# Nanobody design against an Apple domain-containing protein

Target, an Apple domain-containing protein from Euteleosteomorpha: MDLYKTTFLLGTLLSAVSAVVLDEYAKTEGAWILSLVKREYSVGTVLECAIKCNIEPAFTCRSFMYVEKDQECLTIPANGKIESVLRRTSTSLYEKKGKS

Starting nanobody, numbered sequentially along the chain: DVQLVESGGGSVQAGGSLRLSCAASGRTSSIDIMAWFRQAPGKEREFVVAITRENGSTSYADSVKGRFTISVDNAKDTVYLQMNSLKPEDTAVYYCAAEAGYGGYTSGIDYWGLGTQVTVSS

Modelled complex:
């Protein structure tokens, strides 16, 4: 297998994994949750932040916020069920789906 | 390096009103979010309301929507909570809280006041 085909196939696979992981979340641009408890990570991508939330050892992570310009990821045990959601520029809120 | 001092707590009959103030002092330029939390005896501290200094965006807990109003005076670094139509269930210690902008601390809210008691009798 030549390097060109391997690089192309790997890039396609990583994009599909990103779509599957991020599909677990509902995105809201320009939103922030004020949480009593949170963990902060420096990560380069939204996918890495989603993984941090999925494996968060300190609490059951229900949402994360990502600040792309600063590469800051904040995992929180809360979601935006109408409380603590604020409008903040340059941030995105991702909430786990499937909780009713 | 930031101090939060609440005032305006007290006792009132149901249906009454109170206005809380929270004055911030020290290195307040890093503060973006100011908020009120409350804690009733035997209960966990709960969110009441928050406001951003950036754009004045607000978020209220469902239990206080329509009755409580937050405002900020950026020149005085002071946030106010106007509490109307008070109910016995609003009885709690009310805490002022503040959160720095991006790159804040990982352990929760960055700054807390000492709290002010609000008591609403039937």
């Amino acid at each position: 297998m030549d390097l060109y085909k391997t690089t192309f196939l790997l890039g396609t696979l990583l994009s599909a994994v990103s779509a599957v992981v991020l599909d677990e979340y509902a995105k809201t641009e320009g939103a922030w949750i004020l949480s009593l408890v949170k963990r902060e990570y420096s990560v380069g991508t939204v996918l890495e932040c989603a993984i941090k939330c999925n494996i968060e050892p300190a609490f059951t992570c229900r949402s994360f916020m990502y600040v792309e310009k600063d590469q800051e990821c904040l995992t929180i045990p809360a979601n935006g069920k109408i409380e603590s959601v604020l409008r903040r520029t340059s941030t995105s809120l991702y909430e786990k789906k499937g909780k009713s | 390096d930031v101090q939060l001092v609440e005032s305006g707590g007290g006792s009132v009959q149901a249906g009454g009103s109170l206005r809380l103030s929270c004055a911030a002092s020290g290195r307040t330029s890093s503060i973006d979010i100011m908020a009120w939390f409350r804690q009733a005896p035997g209960k966990e501290r709960e969110f009441v309301v928050a406001i951003t200094r950036e754009n004045g965006s607000t978020s209220y807990a469902d239990s206080v929507k329509g009755r409580f109003t937050i405002s900020v005076d950026n020149a005085k670094d002071t946030v106010y909570l106007q509490m109307n139509s008070l109910k016995p269930e609003d009885t709690a210690v009310y805490y002022c809280a503040a959160e720095a902008g991006y790159g804040g601390y990982t352990s929760g809210i960055d700054y807390w006041g000492l709290g002010t008691q609000v008591t609403v009798s039937s």

All structures and outcomes here are computed predictions, untested by experiment.

## Trial 1: G101R/Y102G/S107E

In the binder's CDR3, G101 grazed target R88, Y102 packed against target V67 and hydrogen-bonded to the T89 backbone, and S107 skimmed target L36 and K38. Introducing G101R/Y102G/S107E was predicted to raise binding, and the variant replaced the starting design as the reference.

R101 lay along target R88 despite their like charges and hydrogen-bonded to T89, while G102 only brushed target E72. E107 formed a salt bridge with target R39. These new polar contacts plausibly outweighed the lost tyrosine, though no single change could be credited.

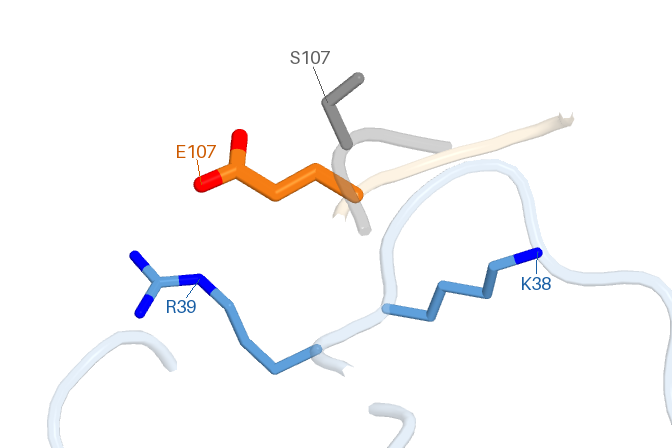
S107E beside target K38 and R39, with the old side chain gray, the new one orange and target residues blue. Throughout, dashed lines are the polar contacts of just the one model drawn; only those that persist from model to model count as bonds in the text.

## Trial 2: D32N/G102A

D32 in CDR1 formed a salt bridge with target R88, and G102 lay at the edge of target E72. The computed verdict on D32N/G102A was strongly detrimental.

No reliable pose emerged. Asparagine lacks the charge for the salt bridge, and alanine may have restricted a turn in CDR3; either could have been responsible.

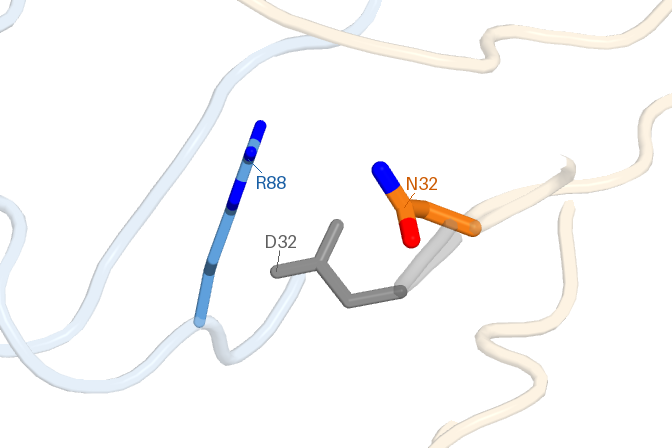
D32N with target R88.

## Trial 3: E107M

E107 rested against target R39 and paired with its charge. The modelled interaction between the target and the E107M variant suffered.

Methionine kept the packing but lost the salt bridge. A nonpolar side chain probably made a poor neighbor for this charged stretch of the target.

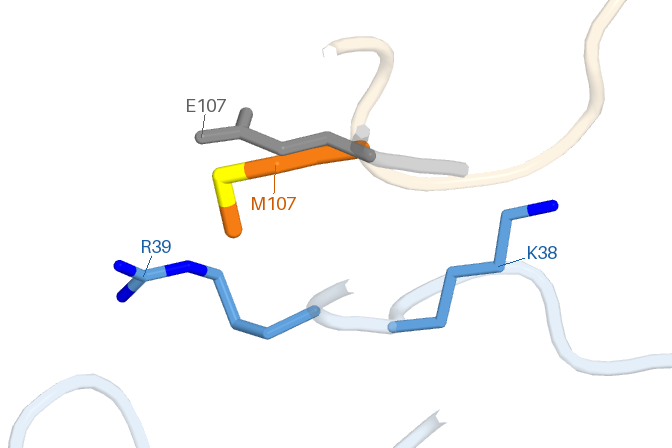
E107M with target K38 and R39.

## Trial 4: D32E/T106H/G108D

D32 paired with target R88. In CDR3, T106 brushed target K38 and E40, and the G108 backbone hydrogen-bonded to K38. The D32E/T106H/G108D variant was predicted to bind far less strongly.

The complex could not be modelled with confidence. Position 32 kept its charge, so its longer reach, the bulkier histidine or a side chain at the closely approaching position 108 may have been at fault.

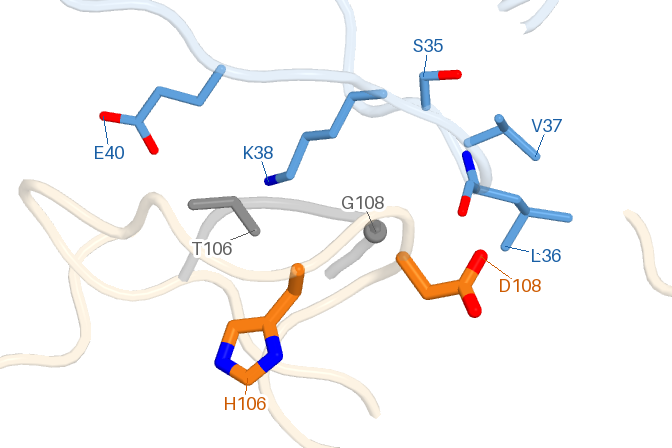
G108D and T106H with target S35, L36, V37, K38 and E40.

## Trial 5: R101F/G108K/I109Y

R101 engaged target R88 and T89, G108 bonded through its backbone to target K38, and I109 packed against target L34 and L36. Introducing R101F/G108K/I109Y sharply lowered predicted binding.

The pose was too uncertain to interpret. Lysine may have crowded or repelled target K38, and either aromatic ring may have fitted badly.

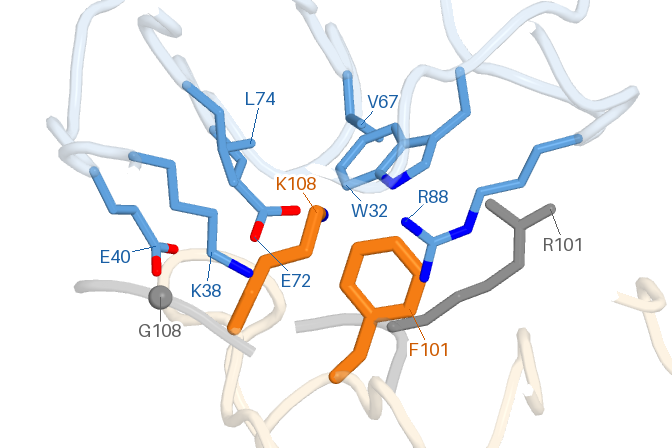
G108K and R101F, laid onto the reference pose, with target W32, K38, E40, V67, E72, L74 and R88.

## Trial 6: Y105N

Y105 in CDR3 made only glancing contact with target E40. The Y105N change was computed to be inconsequential, and the reference stayed.

Asparagine touched target K38 and E40 just as lightly, suggesting that the ring had contributed little.

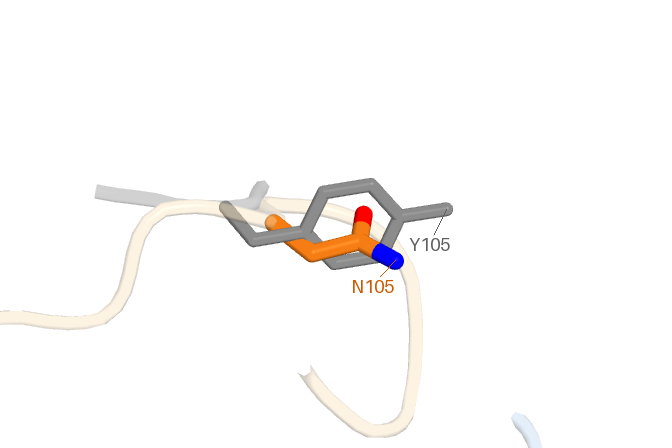
Y105N, with no target residue close enough to be drawn.

## Trial 7: D32N/G108F/D110T

D32 held the salt bridge to target R88, G108 made its backbone bond to target K38, and D110 in CDR3 grazed that same lysine. The predicted interaction with the D32N/G108F/D110T variant suffered badly.

No dependable pose was found. Positions 32 and 108 were again suspects, through lost charge and added bulk respectively, but neither had been changed alone.

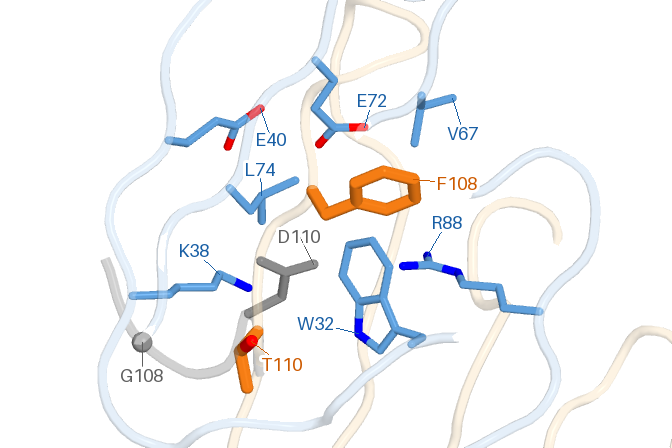
G108F and D110T, laid onto the reference pose, with target W32, K38, E40, V67, E72, L74 and R88.

## Trial 8: S57D/G104R

S57 in CDR2 lay against target R87, and G104 in CDR3 skimmed target E40. The S57D/G104R variant was expected to bind more strongly and became the reference.

Both positions kept the same contacts, so these did little to explain the gain. Each new side chain carried the opposite charge to its target neighbor, which may have helped even without a salt bridge.

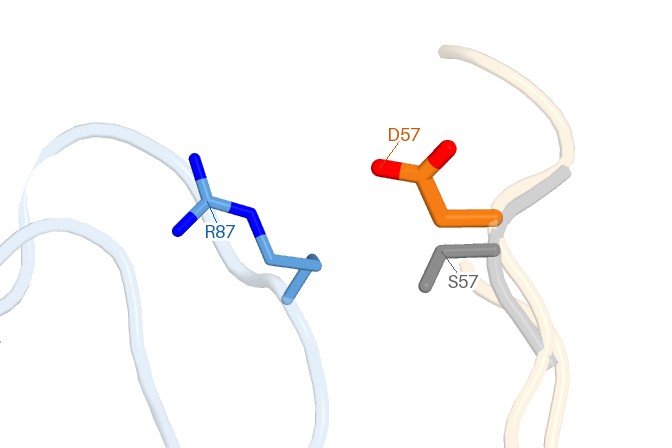
S57D with target R87.

## Trial 9: A50W/G103Y

A50 in CDR2 packed against target L86, and G103 in CDR3 lightly touched target E40 and E72. Introducing A50W/G103Y was predicted to lower binding greatly.

The variant had no trustworthy pose. Both changes put large rings where very small residues had sat near the target, so crowding at one or both sites was a likely cause.

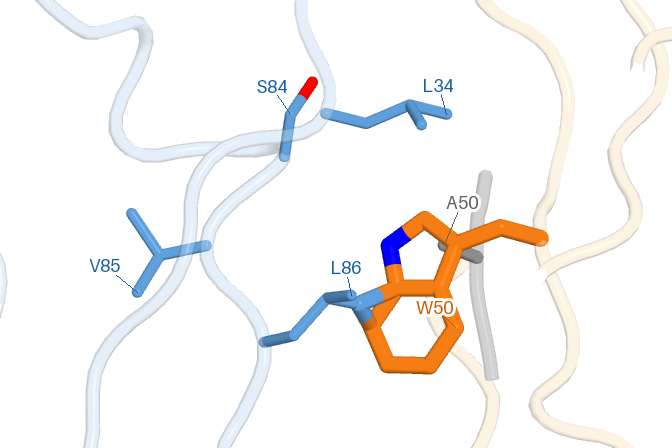
A50W with target L34, S84, V85 and L86.

## Trial 10: R101Q/Y105F

R101 packed along target R88 and hydrogen-bonded to T89. Y105 now rested on target E40 and bonded to it through its own backbone. The computed verdict on R101Q/Y105F was heavily detrimental.

F105 preserved the tyrosine's contacts, whereas Q101 only brushed target D70 and R88. Backbone bonds from binder A100 to target R88 and from binder E107 to target K38 also disappeared. The loss may have reflected a wider unsettling of CDR3, which could not be pinned on either change.

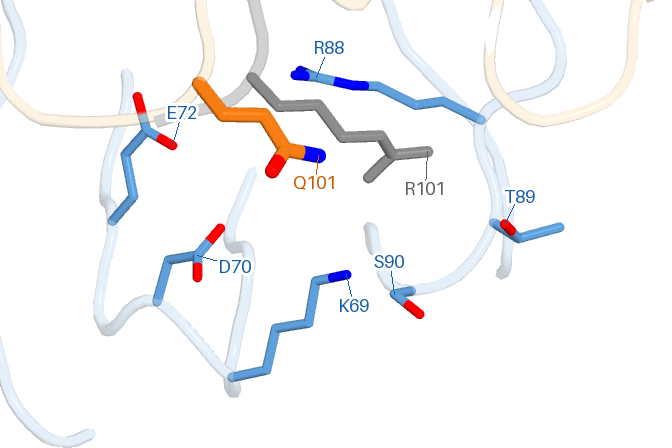
R101Q with target K69, D70, E72, R88, T89 and S90.

## Trial 11: S59I/I109D

S59 in CDR2 hydrogen-bonded to the backbone of target V85 and packed against L86, while I109 covered target L34, S35 and L36. The modelled interaction with the S59I/I109D variant suffered severely.

No credible pose remained. Aspartate would have pressed a charge against two leucines, and isoleucine could not replace the serine's hydrogen bond; either might explain the loss.

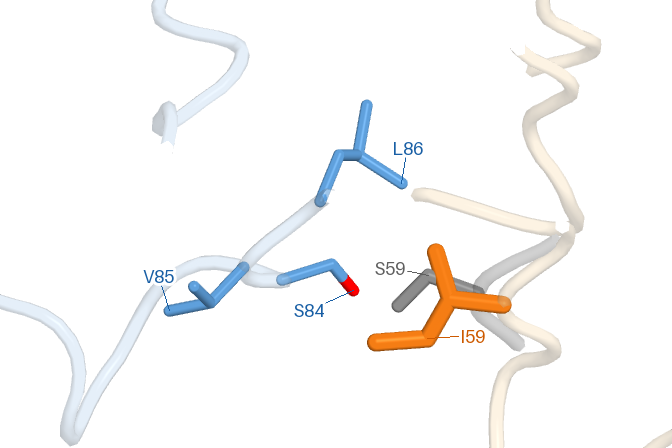
S59I with target S84, V85 and L86.

## Trial 12: T52N

T52 in CDR2 only just reached target R87. The T52N variant was predicted to bind more strongly and became the reference.

N52 hydrogen-bonded to the backbone of target R87, and binder N55 and D57 gained bonds to that backbone too. The longer amide side chain probably bridged a gap that threonine could not, settling the neighboring loop as it did so.

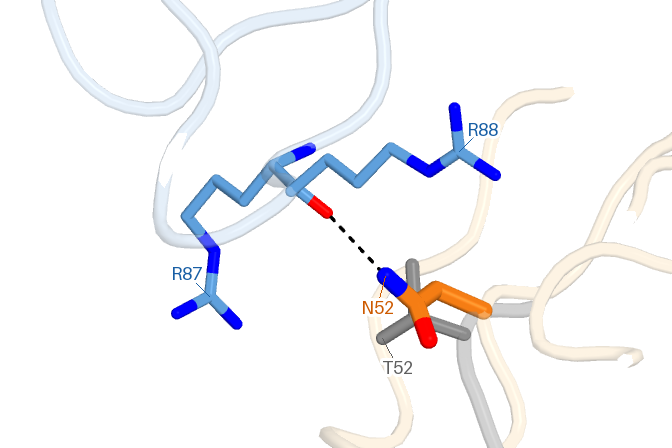
T52N with target R87 and R88.

## Trial 13: R101G/E107V

R101 still engaged target R88 and T89, while E107 packed against target R39, now without a salt bridge. Introducing R101G/E107V caused a large drop in predicted binding.

G101 merely grazed target R88, and V107 lost R39 and only brushed K38. Both sites gave up contacts, so this pair alone could not show which mattered.

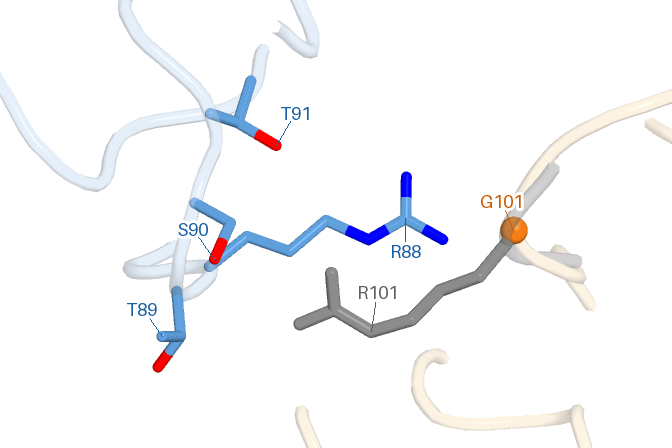
R101G with target R88, T89, S90 and T91.

## Trial 14: R101G/E107S

The same two residues were changed: R101, against target R88 and T89, and E107, against target R39. The R101G/E107S variant was computed to be about level with the reference, which was kept.

G101 again only grazed target R88, but S107 formed a backbone-to-backbone bond with target K38. Binder E99 gained a bond to target W32, and binder Y105 shifted to target V67 and D70, perhaps compensating for the lost arginine.

Only position 107 differed from trial 13, so valine in place of serine accounted for that drop. Its branched, nonpolar side chain may have disfavored the backbone pairing. R101 was evidently dispensable in this setting.

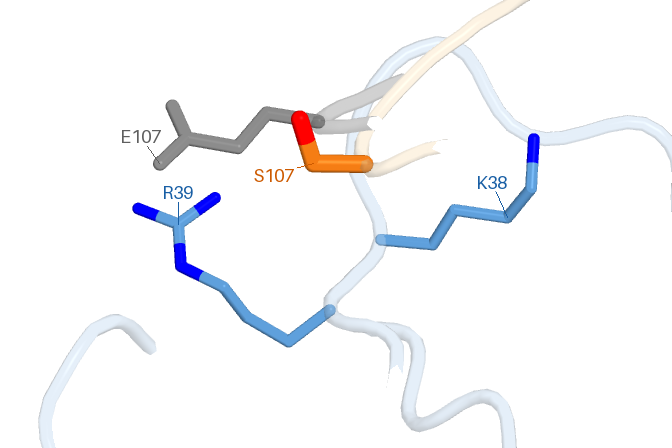
E107S with target K38 and R39.

## Trial 15: Y105R

Y105 packed against target E40 and made a backbone hydrogen bond to it. The predicted interaction with the Y105R variant was essentially unaffected, and the reference stood.

Arginine only skimmed target E40, forming no salt bridge despite the opposite charges. As in trial 6, the tyrosine appeared replaceable.

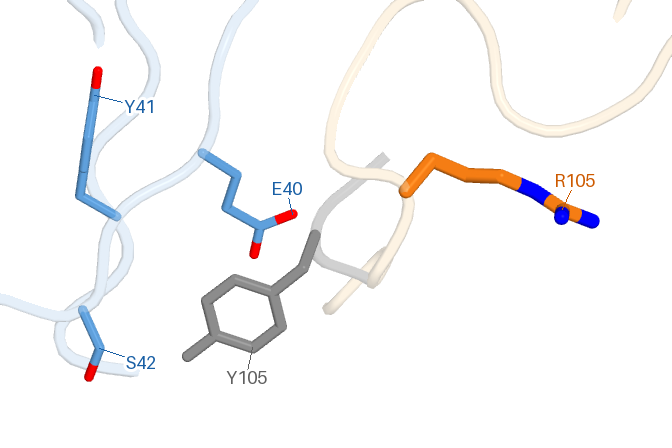
Y105R with target E40, Y41 and S42.

## Trial 16: D32R/R101S/Y105E

D32 paired with target R88, R101 contacted target R88 and T89, and Y105 lay on target E40. The D32R/R101S/Y105E variant was expected to bind much less strongly.

Its placement on the target was unreliable. R32 would have faced target R88 and E105 target E40, so charge repulsion was a plausible cause, with the role of S101 unresolved.

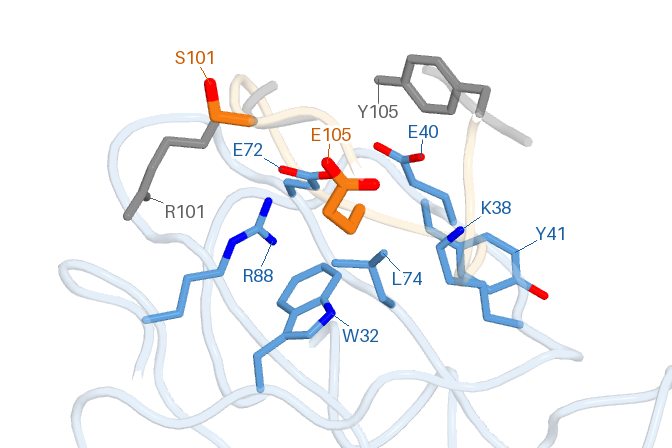
Y105E and R101S, laid onto the reference pose, with target W32, K38, E40, Y41, E72, L74 and R88.

## Trial 17: N52S/Y105R

N52 hydrogen-bonded to the backbone of target R87, and Y105 rested on target E40. Introducing N52S/Y105R lowered predicted binding.

S52 scarcely reached target R87, and binder N55 lost its bond there as well. R105 kept the backbone bond to target E40. Because Y105R alone had been neutral, the likely cause was that serine, like threonine, was too short at position 52.

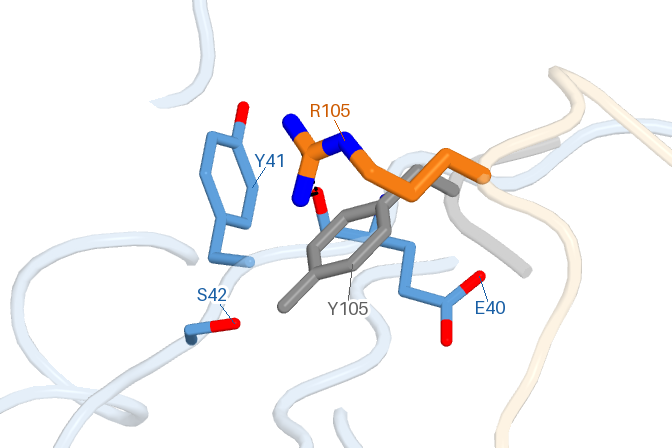
Y105R with target E40, Y41 and S42.

## Trial 18: E107Q

E107 packed against target R39. The computed verdict on E107Q was neutral, leaving the reference in place.

Glutamine retained that packing and added a backbone-to-backbone bond with target K38. Set beside the methionine, valine and serine variants, this suggested that polarity mattered more than negative charge here.

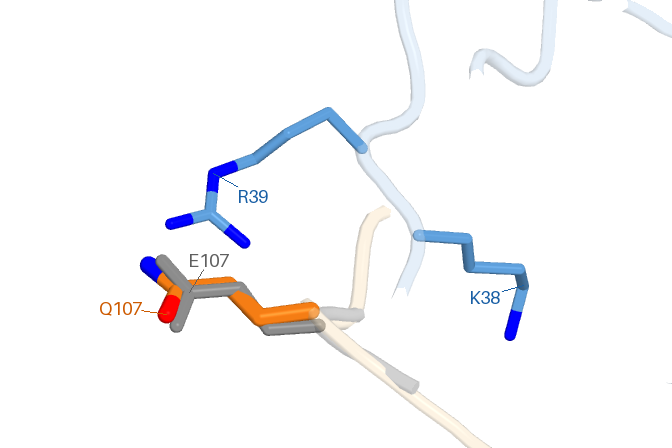
E107Q with target K38 and R39.

## Trial 19: G56R/S59R/Y105R

In CDR2, G56 had no stable contact with the target and S59 packed against target L86. Y105 lay on target E40. The modelled interaction with the G56R/S59R/Y105R variant benefited, and it became the reference.

R59 hydrogen-bonded to the backbone of target V85 and packed against V85 and L86. R56 made no lasting contact and R105 only brushed target E40, although binder T106 gained a backbone pairing with E40. Arginine's long stem and polar tip made position 59 the most plausible source of the gain, but that change was never tried alone.

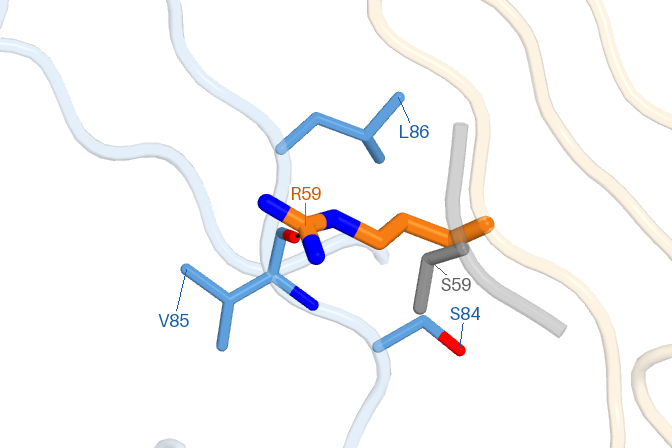
S59R with target S84, V85 and L86.

## The final design

The trial 19 variant was the best overall, with a confidently modelled interface and far better predicted binding than the start. It carried T52N/G56R/S57D/S59R/G101R/Y102G/G104R/Y105R/S107E.

Final sequence: DVQLVESGGGSVQAGGSLRLSCAASGRTSSIDIMAWFRQAPGKEREFVVAINRENRDTRYADSVKGRFTISVDNAKDTVYLQMNSLKPEDTAVYYCAAEARGGRRTEGIDYWGLGTQVTVSS

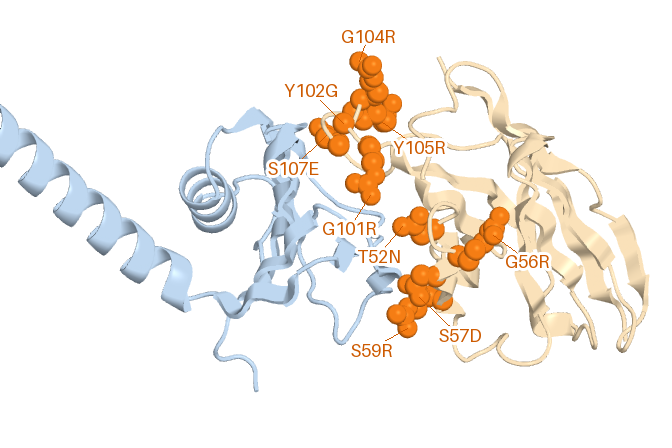
The whole final complex, with the target pale blue, the binder pale orange and side chains that differ from the start as orange spheres.

## What the target wants

The predictions favored hydrophobic cover for the target's exposed leucines. Binder F37, F47, I109 and W112 shared L34 and L36, while the small A50 sat against L86.

Along target V85 to T89, they favored side chains able to hydrogen-bond to the backbone. Asparagine at binder position 52 had the clearest support, joined by N55, D57 and R59. Acidic residues met the target's positive charges, with D32 pairing with R88, D57 with R87 and E99 with K38. Binder R101 bonded to target T89 but was not always needed.

Along target K38 to E40, the favored arrangement was backbone pairing through binder T106 and G108, with a polar residue at 107. Position 105 accepted tyrosine, asparagine or arginine.

The predictions argued most directly against methionine or valine at binder position 107 and short side chains at 52. Replacing D32, G108 or I109, or adding bulk at 50 and 103, always came with a large predicted loss, though only in combined changes, so each remained a suspected risk.